The target is a ubiquitin-like domain-containing protein from Panagrolaimus sp. JU765.

Target sequence, possibly a single domain of the protein: MSIQIHVMLAGEPLQINIAEDFEAETNQNDFCAADFICKTVGDLRNVVHENSKYDGHNMKLIYKGKMLGMDPVESLQKYGFKTGDRLMGLGKPKTELIEDVGLRELR

Starting nanobody, numbered sequentially rather than by an antibody scheme: QVQLQESGGGLVQAGGSLRLSCATSTHISNFNAVAWFRQAPGKEREFVAVLLIDLDLTDYANSVKNRFTISRDNAKNTVYLQMNSLKPEDTAVYYCAASRSKDYAAIFEGPDNWGQGTQVTVSS

Predicted starting complex, target first:
């Protein structure tokens, strides 16, 4: 079972699943899936990154006046999410993070 | 009861600029979020821009990003929306909204206060 929250991205919701039992093992092989059950800040940021046009890795994520950290192994348990809660996500589109094979020497 | 009053709307040619004002009857720091929404005829009200007061952070709808800027003047208890490179698609009634909720996302669903709106018309 999971806690279902929404990350609001410029007013558009993205559903995020958070573990209800952080001690339980989950058999989840697709870490980018939209229905992935997140346990850490890194899990949540990955789901946002892979399932929106925004850079989830560098996004500011705000929950009830608290900013989620950037440490990918930080547990989500401490935030006390409940189903129906919302995060505000403030970030830039991924299109400025070019995936072209050619690297440029930029300084 | 806190009051919000929009002003600065008008008729402008495409490519032009306007600055909207949202005057509040109380200090802006009494809110946690202030936002602009707009509603074109026959369409639902849609998000334009938000300012998170204590965090001094902003966000924009993709359709207006890099063209519109939300800002504030605490001394005048006023929030602004600077609108540049205006397009006919920006034609709408623009509304200011504010929320005192610590759940910042509440501005999208149930702000405490709305203004009466100001008309912006962009001609081609």
């Amino acid at each position: 079972m999971s806690i279902q929250i929404h990350v609001m991205l410029a007013g558009e919701p993205l559903q995020i699943n958070i573990a209800e039992d952080f001690e339980a093992e989950t058999n989840q092989n697709d870490f980018c899936a939209a229905d992935f059950i997140c346990k850490t800040v890194g899990d949540l940021r990955n789901v946002v990154h892979e399932n929106s046009k925004y850079d989830g890795h560098n996004m500011k994520l705000i929950y009830k006046g608290k900013m989620l950290g950037m440490d990918p192994v930080e547990s989500l348990q401490k935030y006390g999410f409940k189903t129906g809660d919302r995060l505000m996500g403030l970030g830039k589109p991924k299109t400025e993070l070019i995936e072209d094979v050619g690297l440029r020497e930029l300084r | 009861q806190v009051q919000l009053q929009e002003s600065g709307g008008g008729l402008v040619q495409a490519g032009g600029s306007l600055r909207l004002s949202c005057a509040t009857s109380t200090h802006i720091s009494n809110f946690n979020a202030v936002a602009w929404f707009r509603q074109a005829p026959g369409k639902e009200r849609e998000f334009v821009a938000v300012l998170l007061i204590d965090l001094d952070l902003t966000d924009y709808a993709n359709s207006v990003k890099n063209r519109f800027t939300i800002s504030r003047d605490n001394a005048k208890n006023t929030v602004y929306l600077q609108m540049n490179s205006l397009k006919p698609e920006d034609t709408a009634v623009y509304y200011c909204a504010a929320s005192r909720s610590k759940d910042y996302a509440a501005i999208f669903e149930g702000p405490d206060n709305w203004g009466q709106g100001t008309q912006v018309t962009v001609s081609s």

All structures and changes in binding described here are computed predictions, not experimental observations.

The first mutant carries Leu57→Tyr in CDR2 of the nanobody, where the leucine rests against target residues Lys60 and Leu90. It is predicted to bind more weakly than the starting design, which remains the current lead. The tyrosine variant cannot be placed reliably on the target, so its contacts are unknown. A rigid ring may fit this spot less well than a branched aliphatic chain.

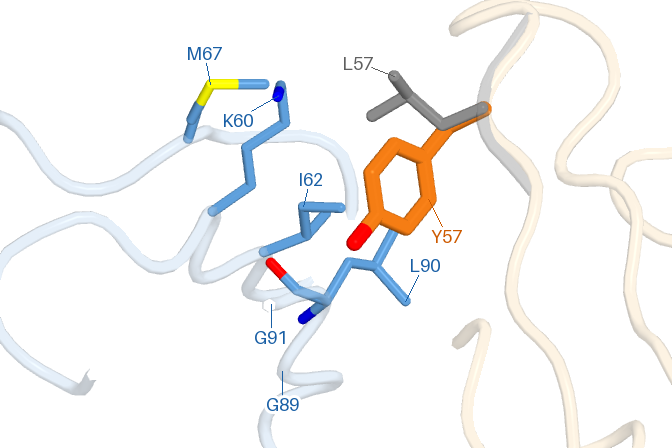
Leu57→Tyr laid onto the earlier design's pose near target Lys60 and Leu90, with the old side chain in gray, the new one in orange and target residues in blue. Throughout, dashed lines are the polar contacts of just the one model drawn; the description keeps to bonds found in a majority of the models.

Ala106→Asp alters a CDR3 residue that only grazes the target's Arg86. Predicted affinity is essentially unchanged, and the edit is not kept. The aspartate does form a salt bridge with Arg86, but the binder's Asp103 and Glu109 already pair with that arginine in the current lead, so another carboxylate may have little to add.

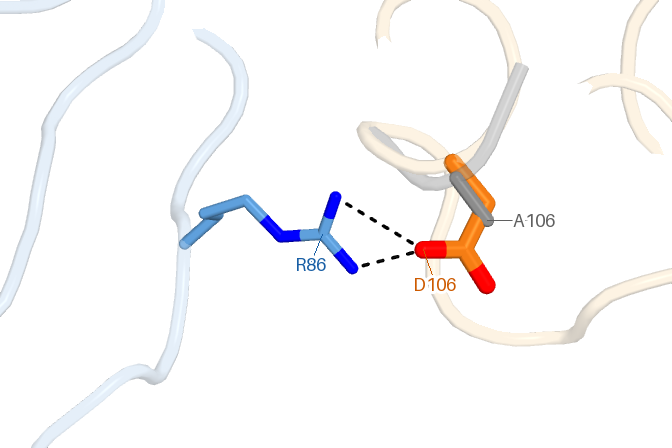
Ala106→Asp beside target Arg86.

Phe108→Tyr adds a hydroxyl to a CDR3 ring that lies against Met8, Gly11 and Met88 of the target. This mutant is predicted to bind much more tightly and becomes the current lead. The tyrosine keeps those contacts and also reaches target Ala10. It plausibly preserves the fit of a flat ring against the methionines while extending toward the small loop residues.

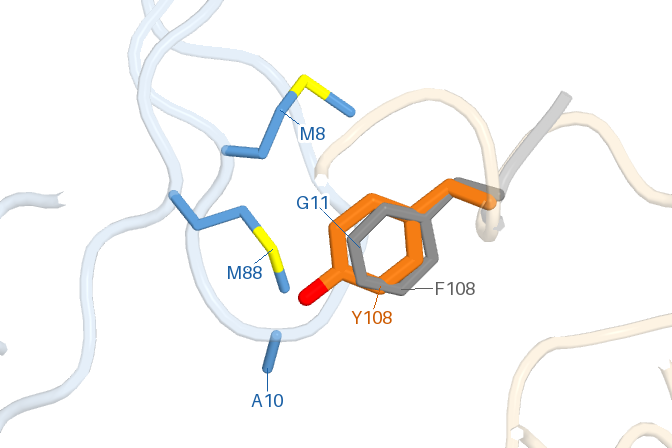
Phe108→Tyr with target Met8, Ala10, Gly11 and Met88.

In CDR2, Leu52→Phe enlarges a side chain that sits against the target's Met88. The mutant ranks far lower than the current lead and is discarded. No dependable binding pose emerges. Both residues are hydrophobic, so the likely difficulty is the size or shape of the ring.

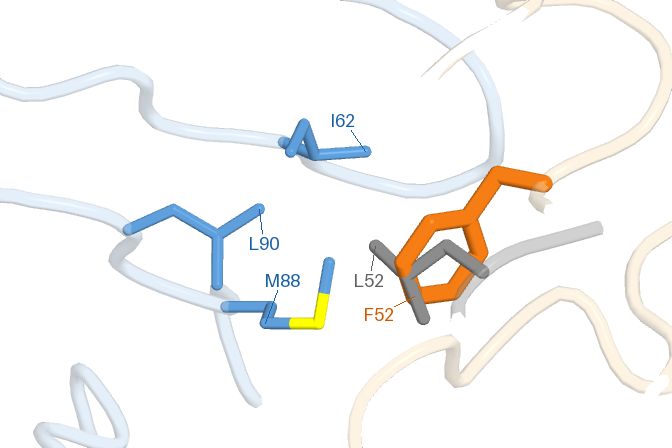
Leu52→Phe near target Ile62, Met88 and Leu90.

Glu109→Trp replaces a CDR3 carboxylate that is salt-bridged to target Arg86. Predicted affinity falls, and the glutamate stays. The tryptophan lies against Arg86, as aromatic rings often do with arginine, but that contact apparently does not make up for the lost charge pair.

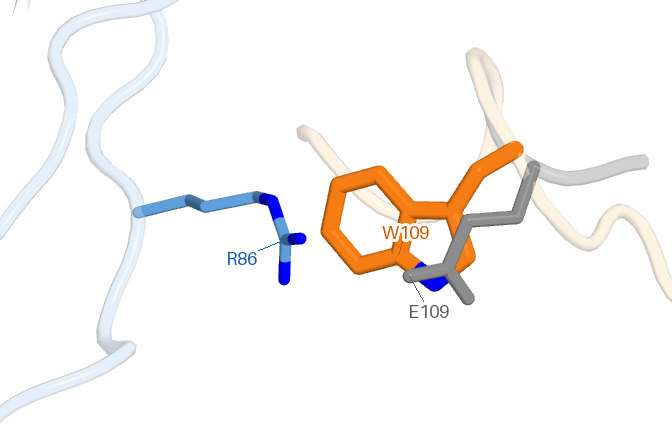
Glu109→Trp beside target Arg86.

Tyr108→Leu removes the ring that covers target Met8, Ala10, Gly11 and Met88 in the current lead. The mutant is predicted to bind far worse and is not retained. Its position on the target is uncertain. Leucine is shorter and lacks both a flat face and a hydroxyl, which suggests that hydrophobicity alone is not enough here.

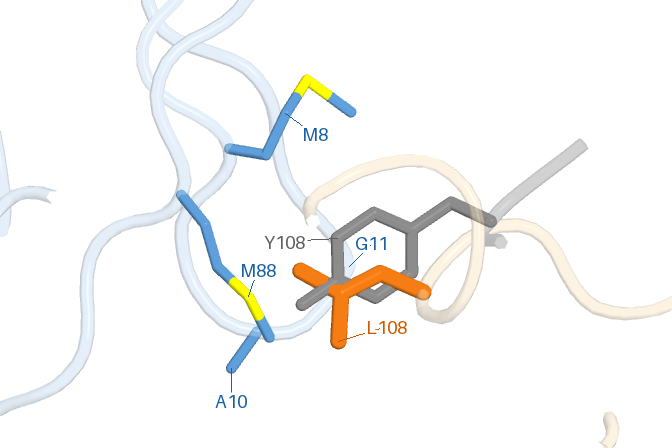
Tyr108→Leu with target Met8, Ala10, Gly11 and Met88.

Leu52→Gly deletes the CDR2 side chain that meets the target's Met88. This mutant ranks far worse, leaving the current lead in place. The modelled complex is too uncertain to assign contacts. Glycine probably leaves a gap over the methionine and may loosen the loop. Together with the phenylalanine result, this points to a preference for a medium-sized side chain.

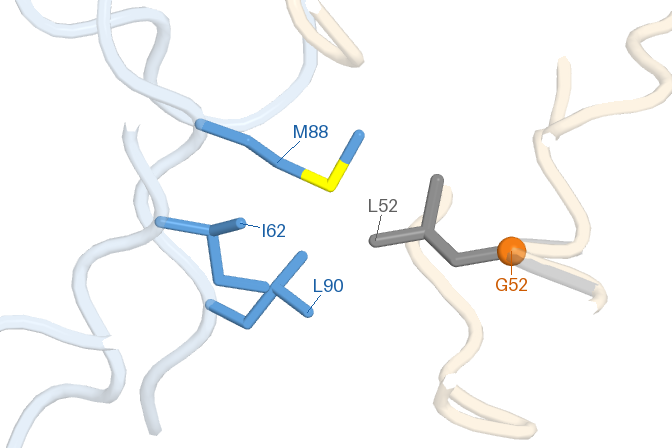
Leu52→Gly near target Ile62, Met88 and Leu90.

Ala105→Glu puts a longer, charged side chain on a CDR3 residue that rests against target Arg86. Predicted affinity falls steeply, and the alanine is kept. The mutant has no trustworthy pose. Although an acid beside an arginine looks complementary, there may be too little room for it, or it may repel the binder's nearby Asp103 and Glu109.

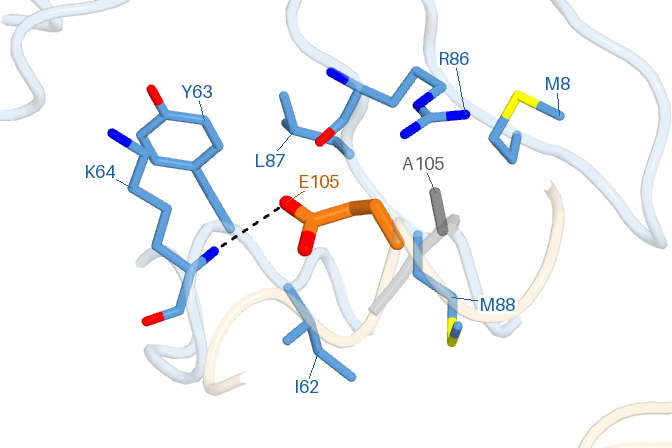
Ala105→Glu among target residues including Met8, Ile62, Arg86 and Met88.

Asp103→Gly removes a CDR3 side chain that forms a salt bridge with the target's Arg86. The mutant is predicted to bind much more weakly and is set aside. It does not settle into a well-supported pose. Loss of the charge pair is a likely cause, although the added flexibility of glycine could also contribute.

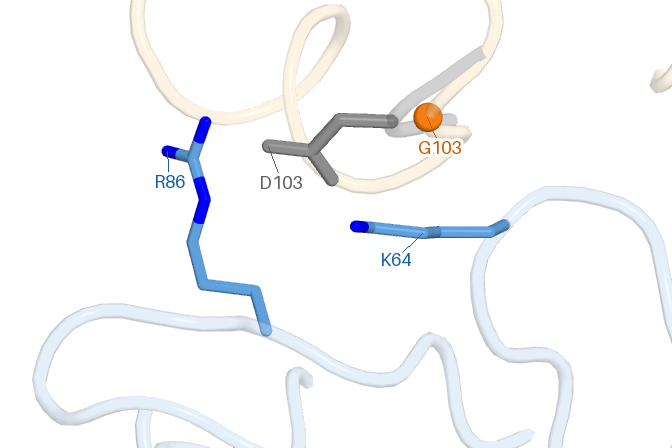
Asp103→Gly laid onto the earlier design's pose, near target Lys64 and Arg86.

Tyr108→Lys substitutes a flexible, positively charged chain for the ring lying on target Met8, Ala10, Gly11 and Met88. It ranks far below the current lead, which keeps its tyrosine. No reliable arrangement of the complex is found. This uncharged patch offers no obvious partner for an ammonium group, and lysine cannot supply the broad face of a ring.

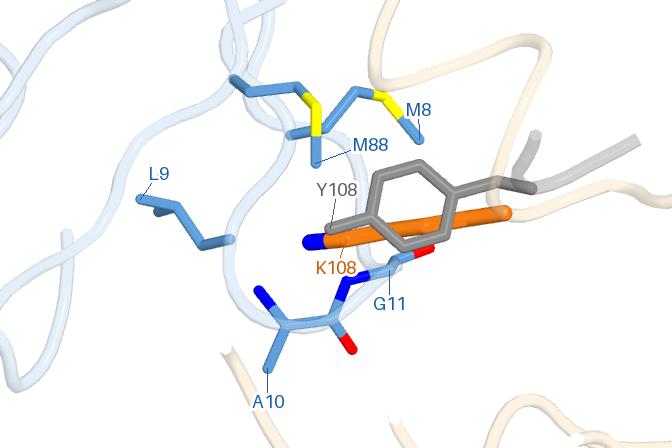
Tyr108→Lys laid onto the earlier design's pose, near target Met8, Ala10, Gly11 and Met88.

Gly110→Asp introduces a side chain at a CDR3 position that has no consistent contact with the target. The mutant is predicted to bind better and becomes the current lead, carrying both Tyr108 and Asp110. The aspartate makes no lasting contact either, but the neighbouring Glu109 now rests against target Met8. The effect may therefore be indirect, through the shape of the loop or the extra negative charge near a basic part of the target.

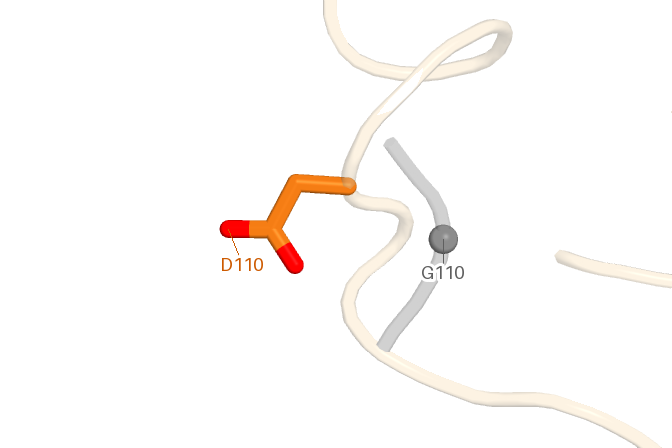
Gly110→Asp, with no target residue close enough to be drawn.

Tyr108→His places a smaller, more polar ring at the position that spans target Met8, Ala10, Gly11 and Met88. Predicted affinity falls sharply relative to the new lead, and the edit is dropped. Histidine still touches Met8 and Gly11 but loses Ala10 and Met88, while the binder's Glu109 gains a packing contact with target Arg86. The imidazole seems too small or too polar to cover the whole patch.

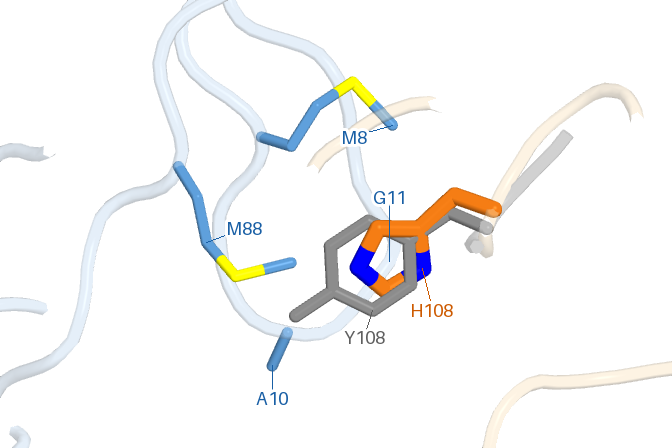
Tyr108→His with target Met8, Ala10, Gly11 and Met88.

Leu52→Val shortens the CDR2 side chain in contact with target Met88. The mutant ranks about level with the current lead, so leucine is retained. Valine still reaches Met88, and the binder's Asp103 gains a packing contact with target Arg86. Given the results for glycine and phenylalanine, the position appears to suit a branched aliphatic residue, with some latitude in length.

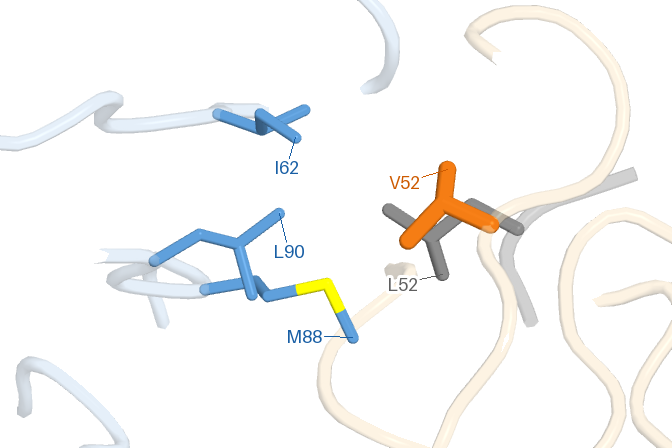
Leu52→Val near target Ile62, Met88 and Leu90.

Tyr108→Phe restores the original residue, now alongside Asp110, by taking the hydroxyl off the ring that contacts target Met8, Ala10, Gly11 and Met88. This mutant is predicted to bind far more weakly, and tyrosine stays. Phenylalanine here touches the same residues, Ala10 included, so the contacts do not explain the difference. The comparison implicates the hydroxyl itself, although no hydrogen-bond partner for it is identified on the target.

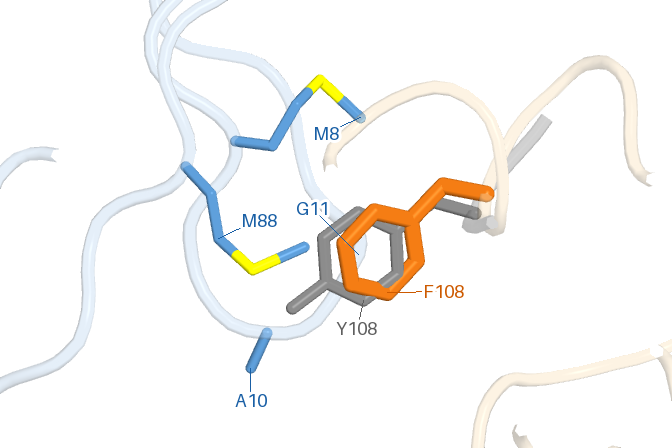
Tyr108→Phe with target Met8, Ala10, Gly11 and Met88.

Tyr108→Leu is also made in the lead that carries Asp110, again replacing the ring over target Met8, Ala10, Gly11 and Met88. It ranks far worse and is not carried forward. As before, the binder cannot be positioned with any certainty. Whatever Asp110 contributes, it does not appear to compensate for losing the tyrosine.

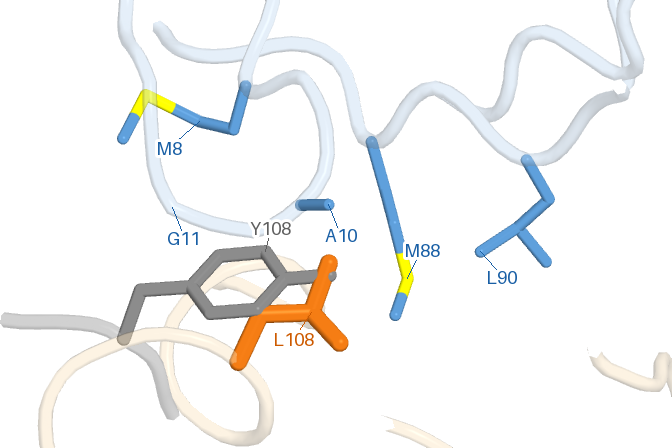
Tyr108→Leu near target Met8, Ala10, Gly11, Met88 and Leu90.

Asp103→Tyr exchanges the carboxylate paired with target Arg86 for a bulky, neutral ring. The mutant is predicted to bind much worse, so the aspartate remains. Its binding mode is unresolved. Glycine and tyrosine lie at opposite ends of the size range and both fare badly, which suggests that the missing negative charge is the common cause.

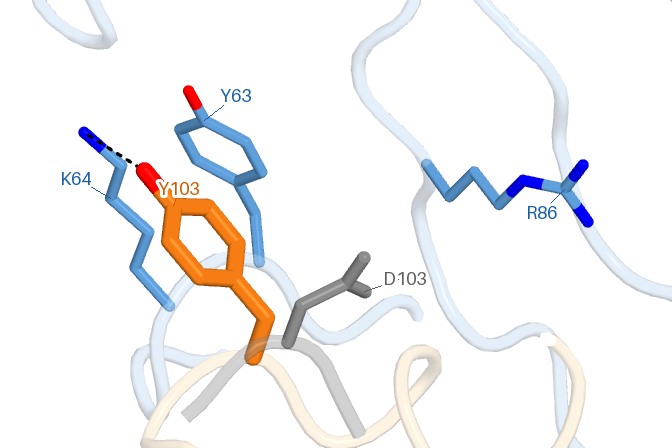
Asp103→Tyr near target Tyr63, Lys64 and Arg86.

Lys102→Arg changes a CDR3 residue that only brushes Lys64 and Gly65 of the target. Predicted affinity holds roughly steady, and the current lead is unchanged. Arginine keeps the positive charge and makes the same marginal contacts, consistent with a position at the rim of the interface.

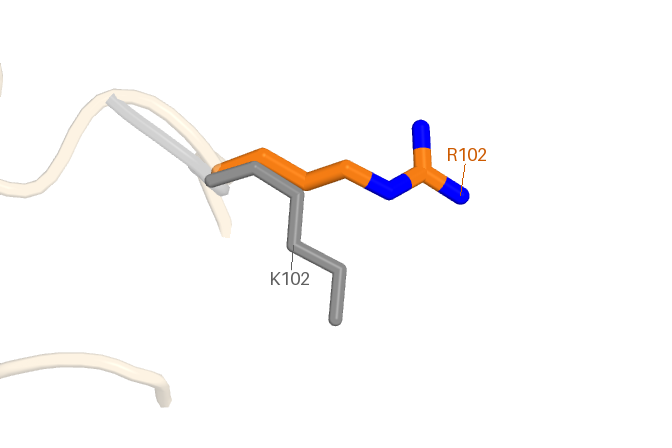
Lys102→Arg, with no target residue near enough to be shown.

The best design overall is the starting nanobody with Phe108→Tyr/Gly110→Asp. It is predicted to bind far more tightly than the start, and its interface is modelled with moderate confidence.

Final sequence: QVQLQESGGGLVQAGGSLRLSCATSTHISNFNAVAWFRQAPGKEREFVAVLLIDLDLTDYANSVKNRFTISRDNAKNTVYLQMNSLKPEDTAVYYCAASRSKDYAAIYEDPDNWGQGTQVTVSS

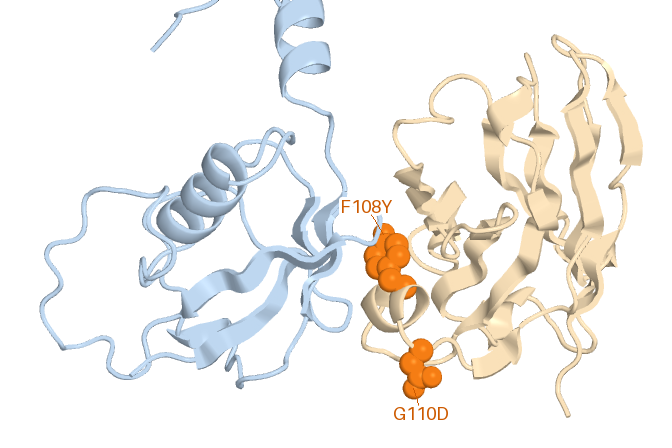
The final complex, with the target in pale blue, the binder in pale orange and the side chains that differ from the start as orange spheres.

The predictions favor a binder that covers the target's hydrophobic strand surface around Met8 and Met88 and presents acidic residues to Arg86. At binder position 108, over Met8, Ala10, Gly11 and Met88, they clearly prefer tyrosine to phenylalanine, histidine, leucine or lysine. Position 52 calls for a medium-sized aliphatic side chain, leucine or valine, against Met88, and position 57 does better with leucine than with tyrosine against Lys60 and Leu90. The binder's Phe47, Leu55, Asp59 and Tyr104 complete the modelled interface, contacting target Ala10, Ile62, Gly65, Met88 and Leu90 among them, but their preferences are untested.

At target Arg86, the predictions favor keeping the salt bridges from Asp103 and Glu109, with the former appearing the more sensitive. Further acidic residues help only in the right place: aspartate at 110 raises predicted affinity without steady contact with the target, aspartate at 106 makes no real difference, and glutamate at 105 is strongly disfavored relative to alanine. The changes to avoid are removing the tyrosine's ring or hydroxyl at 108, placing aromatic bulk at 52 or 57, removing the side chain at 52, putting a long acidic side chain at 105, and giving up the negative charge at 103 or 109.